The target is a DUF7587 domain-containing protein from Pseudomonadota.

Target sequence: MNPYGYVHNPAKWVDPYGLAGGVGNKGDHKESNTVYRSLTPHDAERLASGQSIQGKALDGKWSAAEHIANQPLSPGSSAAGGPMKNSPWISTTKNPDIARSYDGGNGIVAIDLNKVPSPQVEVWKHAPRTNGVEGLPYHRSIWAEEVTVYQEIPNSAIIGKIK

Starting minibinder sequence: MSLEDLTDEELDELFSDEEKEMIKEVEEEFEKAIKENGKNEKIFDYFLKKMDEFGEEAKKNPDSKFGAKHIDEIVDRFAKILKK

This is the structural model for those sequences.
């Protein structure tokens, strides 16, 4: 046991932005299976034709942490083409107000993660908790309250639009 | 939710010219702070403090244009500066 590890300890030492508070004592499993996404134009087009929301590059090699960092984090990762060429991941948030900040005019959907078969990652649970560049995926995941979804969110997982 | 899900054109459309200038000014402030103080834990703590101040101002000022997307873009630029 490491009482100074900070993973599940008081937020004051980990993230002055008010870390997903108290969350250190709880997992991400449970009742909170609804997430939100402000639709990109591409998302909106696909949903209108009955298709799924997809990551920009289904064959992309970026990890969820690289997606959130918006850059490579290992020697084998490429920056060329950015997320559009390299990221298979789709960002969502547990907080509808965060989704509203990104609203570009295509609306916001609520998504039932129980109906999403692909992997779902809360990057802060796996990323180093440091106050340096290598800790940015941790902090960004916390700030965004993000659940990062691999490749695809099926149309059937969409609960509906929210205001 | 993150700016990584947007094309460059979509990202450009998300921010007004005024918002782009505000973000650039913050970016320049961080570049100056790094030049004067170096890249270390103190500059990162300074950055986190500044992001908290922006968030508090947004809560106090209903006319504030500062929100989650702006923080996300500023963080992205800060990360790029640190990699130089």
């Amino acid at each position: 046991m490491n009482p100074y590890g900070y993973v599940h300890n008081p937020a004051k030492w980990v993230d002055p932005y008010g870390l997903a508070g108290g969350v250190g004592n709880k997992g991400d499993h449970k009742e909170s299976n609804t997430v939100y996404r402000s639709l990109t134009p591409h998302d909106a087009e696909r949903l209108a034709s009955g298709q799924s929301i997809q990551g920009k590059a289904l064959d992309g090699k970026w990890s969820a942490a690289e997606h959130i960092a918006n850059q490579p984090l290992s020697p084998g990762s490429s920056a060329a083409g950015g997320p559009m060429k390299n990221s298979p991941w789709i960002s969502t948030t547990k907080n509808p107000d965060i989704a509203r900040s990104y609203d570009g005019g295509n609306g916001i959907v609520a998504i039932d993660l129980n109906k999403v078969p692909s992997p779902q990652v809360e990057v802060w649970k796996h990323a180093p908790r440091t106050n340096g560049v290598e800790g940015l995926p941790y902090h960004r995941s916390i700030w965004a309250e993000e659940v990062t979804v691999y490749q695809e969110i099926p149309n059937s997982a969409i609960i509906g639009k929210i205001k | 939710m993150s700016l990584e899900d947007l094309t460059d054109e979509e990202l450009d459309e998300l921010f007004s010219d005024e918002e782009k200038e505000m973000i650039k000014e913050v970016e320049e402030e961080f570049e100056k702070a790094i030049k004067e103080n170096g890249k270390n834990e103190k500059i990162f703590d300074y950055f986190l403090k500044k992001m908290d101040e922006f968030g508090e101002e947004a809560k106090k000022n209903p006319d504030s244009k500062f929100g989650a997307k702006h923080i996300d873009e500023i963080v992205d630029r800060f990360a790029k500066i640190l990699k130089k």

None of these binders has been made or tested, so every structure and binding effect is a prediction.

Does D5E leave the starting binder's predicted affinity intact? No, it actually increases. In the binder's N-terminal loop, E5 keeps the salt bridge to target R37 and hydrogen bonds to target H67 and S91. It loses a backbone hydrogen bond to target K56 but now rests against H67, suggesting that the longer acid fits better. This design becomes the reference, the best so far, on which new replacements are made and judged.

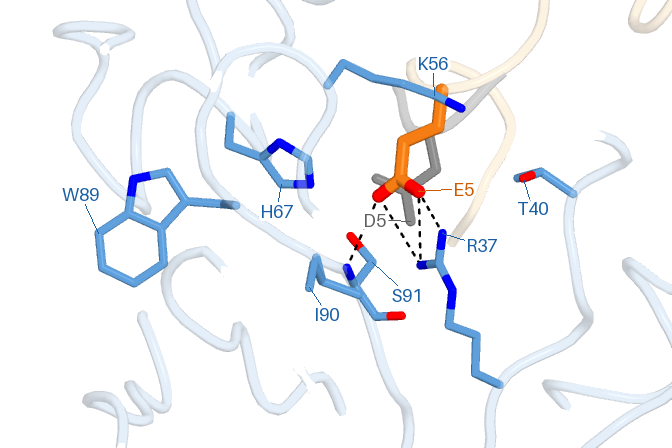
D5E is shown with the old side chain gray, the new one orange, and target residues including R37, H67 and S91 blue. Throughout, dashed lines are the polar contacts of just the one model drawn; the text follows the consensus of the predictions, so the two can differ.

What is the predicted binding consequence of L3F/E10M, in brief? A steep decline. In the reference, binder loop residue L3 lies against target Y102, and E10 in helix 1 against target P41. The variant cannot be placed reliably, so its contacts offer no explanation.

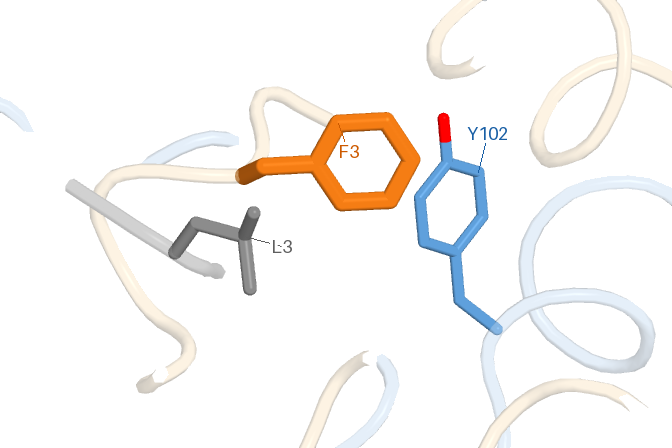
L3F is shown beside target Y102.

Is F44R/K69Q expected to hold the target more tightly? Seemingly not; its grip loosens sharply. Binder F44 in helix 3 ordinarily covers target N131, G132 and L136, while K69 in helix 4 meets target S101 and Y102. No dependable complex emerges. A charge may suit the ring's site poorly, but either replacement could be responsible.

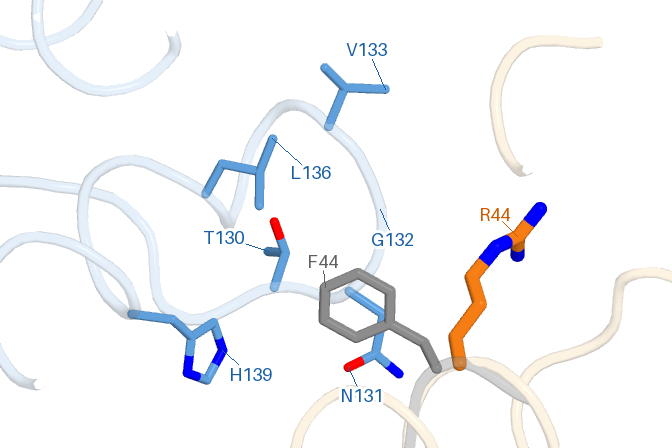
F44R appears with target N131, G132 and L136.

Is L6F/D72Y predicted to bind worse than the reference? Yes, far worse. Binder loop residue F6 keeps target T40 and adds Y102. In helix 4, Y72 merely leans on target R140, giving up the aspartate's salt bridge and backbone hydrogen bond there, along with its hydrogen bond to target Y102. The binder shifts, and helix 3 loses contacts. The missing polar bonds are a plausible cause.

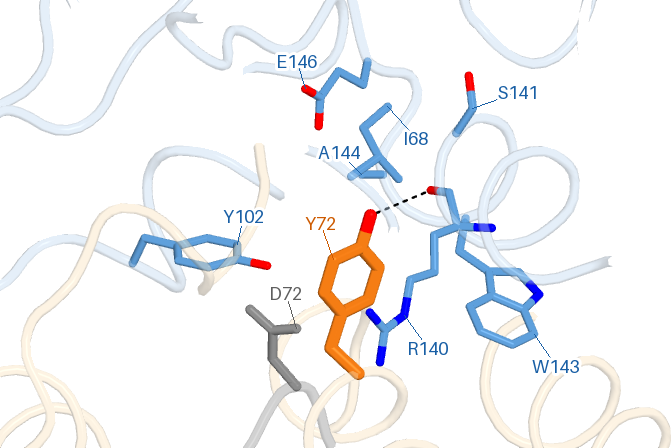
D72Y is drawn with target Y102, R140 and W143.

Does E5Y/G55T leave the computed affinity intact? No, it drops. Binder Y5 touches target R37, T40 and K56 but lacks the glutamate's salt bridge and hydrogen bonds. Position 55 in helix 3, previously without steady contact, only grazes target W143. The ring probably cannot make up for the lost acid.

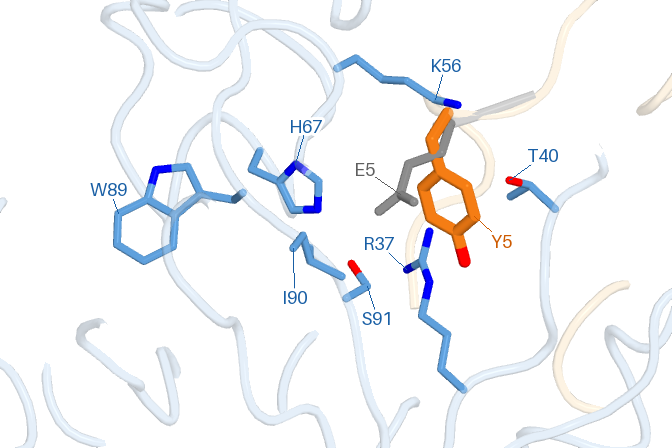
E5Y is shown among target R37, T40, K56 and H67.

How would you sum up the predicted effect of G55K/D76L on binding? A large decline. Binder K55 gains contact with target W143 and hydrogen-bonds to its backbone. However, L76 in helix 4 trades a salt bridge with target R140 for simple packing, and binder D72 loses its backbone bond to that arginine. These losses seem to outweigh the gain.

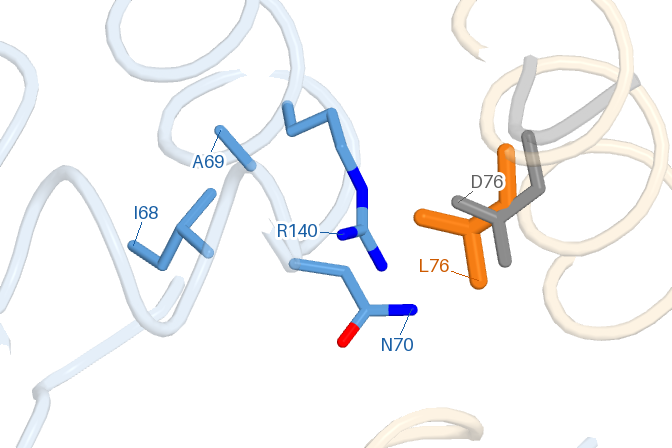
D76L appears with target N70 and R140.

Does E4Q hold the target more tightly in the model? Seemingly not; its grip stays similar. This binder loop position remains against target N70 and P83, and the amide adds packing with target H67 and a hydrogen bond to its backbone, without evident benefit.

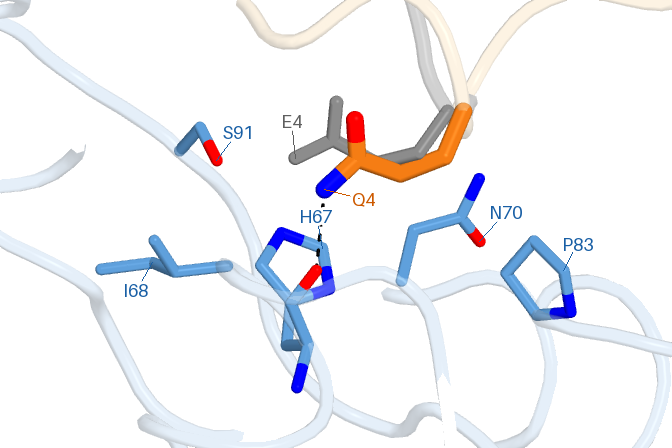
E4Q is drawn with target H67, N70 and P83.

Is K59R expected to bind worse than the reference? No, they are comparable. Neither lysine nor arginine at this site in binder helix 3 makes lasting contact with the target, which likely explains the tolerance.

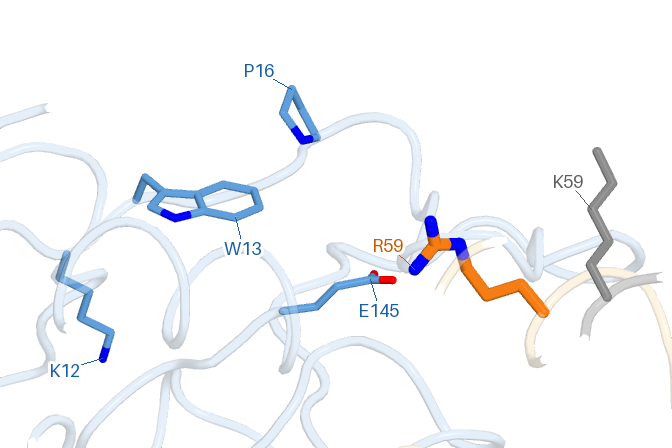
K59R is shown with target W13 and E145.

Does S2N preserve the binder's predicted affinity? Yes, it is intact. Binder loop residue S2 only brushes target Y102, whereas N2 hydrogen-bonds to the backbone of target S38. Binder E4 also gains a hydrogen bond to target S91 but comes close to target E146, so repulsion between the acids may cancel the gains.

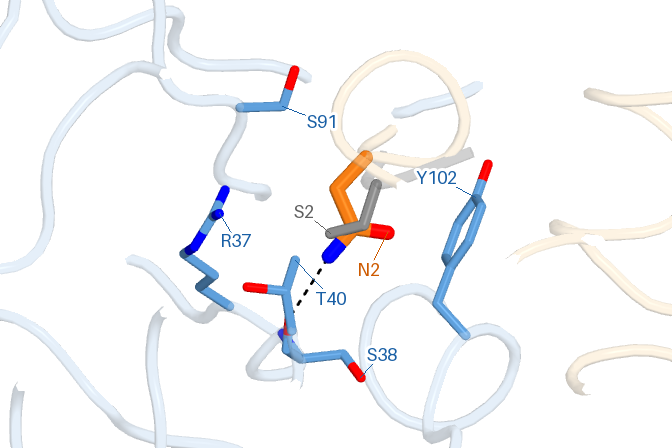
S2N appears with target S38, S91 and Y102.

What is the computed binding consequence of A68M? Negligible. In binder helix 4, methionine retains alanine's contacts with target I98 and Y102 and extends to W143 and A144. The backbone hydrogen bond to target S101 disappears, perhaps offsetting the extra packing.

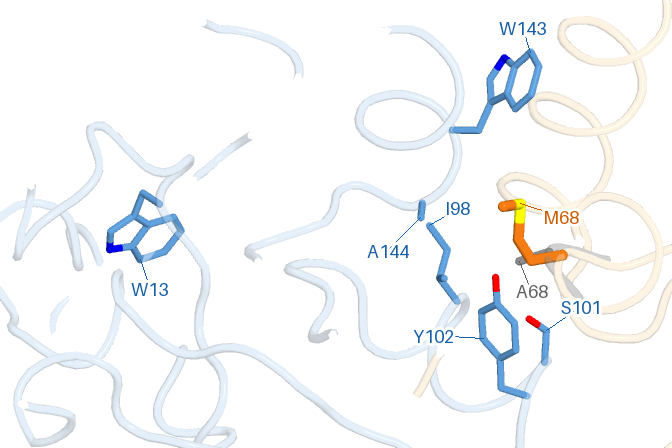
A68M is drawn among target I98, S101, Y102 and W143.

Is E56K/D72L predicted to grip the target more firmly? Seemingly not; its hold weakens greatly. In the reference, binder E56 in helix 3 has no stable partner on the target, while D72 bonds to target Y102 and R140. The variant's placement is uncertain. Leucine's inability to form polar side-chain bonds is a likely cause, although the charge reversal at 56 may contribute.

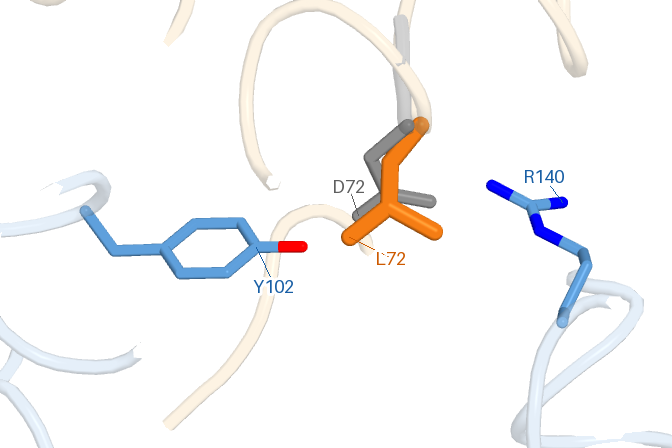
D72L is laid onto the reference pose beside target Y102 and R140.

Is F44Y/D72L a worse binder than the reference in the model? Yes, much worse. It adds a hydroxyl to the binder ring facing target N131 and G132, and again removes the acid at 72. No trustworthy arrangement results. The recurrence casts suspicion on D72L and leaves the effect of F44Y unknown.

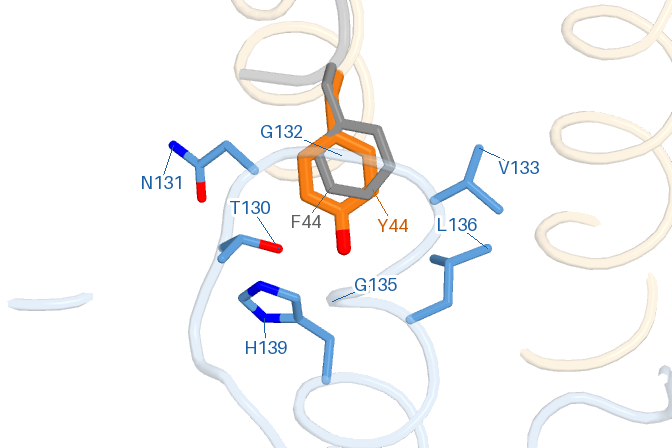
F44Y is overlaid on the reference pose near target N131, G132 and L136.

Does predicted affinity survive K59W/D76Y intact? No, it falls steeply. Binder K59 has no steady target contact in the reference, but D76 pairs with target R140, a salt bridge that tyrosine cannot supply. The new contacts cannot be established, though the result echoes the design containing D76L.

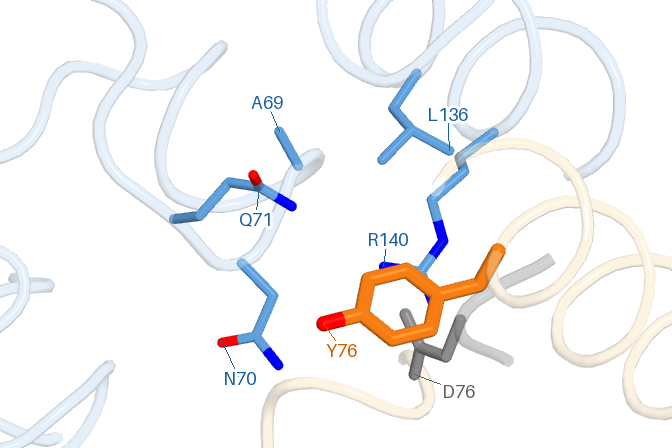
D76Y is shown with target Q71, L136 and R140.

What, briefly, is the expected binding consequence of K69Q/A79W? A major decline. In the reference's helix 4, K69 lies against target S101 and Y102, and A79 just skims target Q71 and L136. With no reliable structure for the variant, crowding by tryptophan is only a guess. K69Q, also present in an earlier poor design, is suspect too.

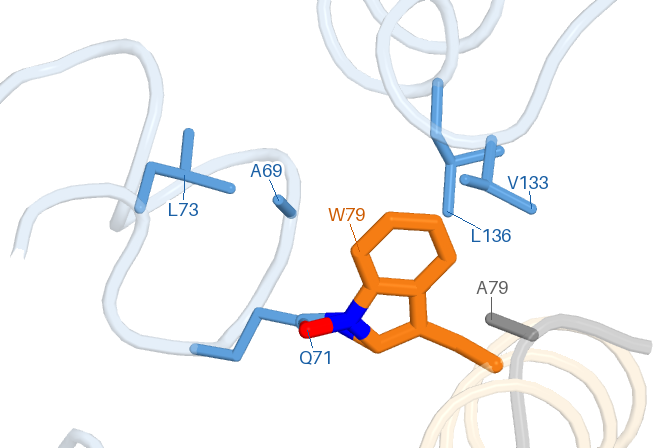
A79W appears with target Q71, V133 and L136.

Does S2E/D45L tighten the binder's modelled hold? Seemingly not; it becomes far looser. Leucine cannot reproduce the hydrogen bond from D45 in binder helix 3 to target N131, and E2 adds charge to an already acidic binder loop where serine makes little contact. Either could matter, but no convincing bound structure is available to decide.

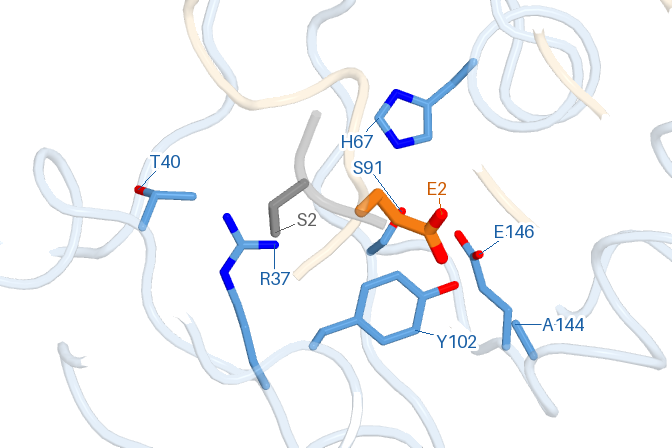
S2E is drawn with target R37, Y102 and E146.

Is E4N/D72E predicted to bind worse than the reference? No, it is better, and it becomes the new reference. Binder N4 stays against target N70 and P83 and adds a hydrogen bond to the backbone of target H67. Binder E72 keeps the hydrogen bond to target Y102 but lets go of R140. Elsewhere, binder K59 gains a salt bridge to target E145, and the backbone of binder A68 bonds to target Y102. These adjustments may explain the gain, but neither replacement can be credited alone.

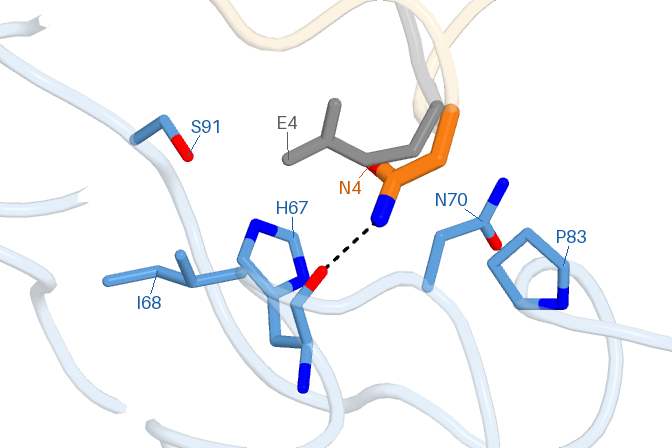
E4N is shown with target H67, N70 and P83.

The best design overall carries E4N/D5E/D72E and is predicted to bind far better than the start, with a confidently modelled interface.

Its sequence: MSLNELTDEELDELFSDEEKEMIKEVEEEFEKAIKENGKNEKIFDYFLKKMDEFGEEAKKNPDSKFGAKHIEEIVDRFAKILKK

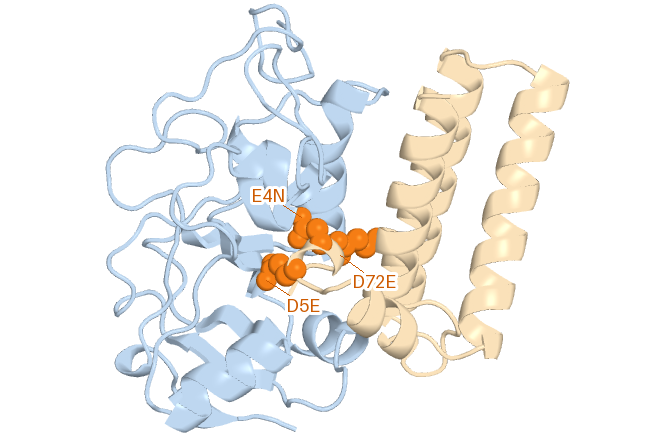
The whole final complex is shown with the target pale blue, the binder pale orange, and the E4N/D5E/D72E side chains as orange spheres.

For this target, the predictions favor well-placed acids at binder positions 5, 72 and 76. Glutamate at 5, engaging target R37, H67 and S91, is the only replacement that helps when tried alone. At 72, aspartate and glutamate both hydrogen-bond to target Y102, and the salt bridge to target R140 appears dispensable while binder D76 supplies one. Position 4 accepts a neutral amide that reaches the backbone of target H67.

Around these, the favored models retain nonpolar packing: binder L3 and A68 against target Y102, binder F44 against target N131 and G132, and binder L48, M51, I71 and V75 against target W143. Binder D45 and the backbone of K69 add hydrogen bonds to target N131 and S101, respectively.

The predictions disfavor tyrosine at binder position 5 and leucine or tyrosine at 72 or 76, with the caution that each comes paired with another replacement. Extra contacts alone, as with S2N, E4Q or A68M, do not ensure stronger predicted binding.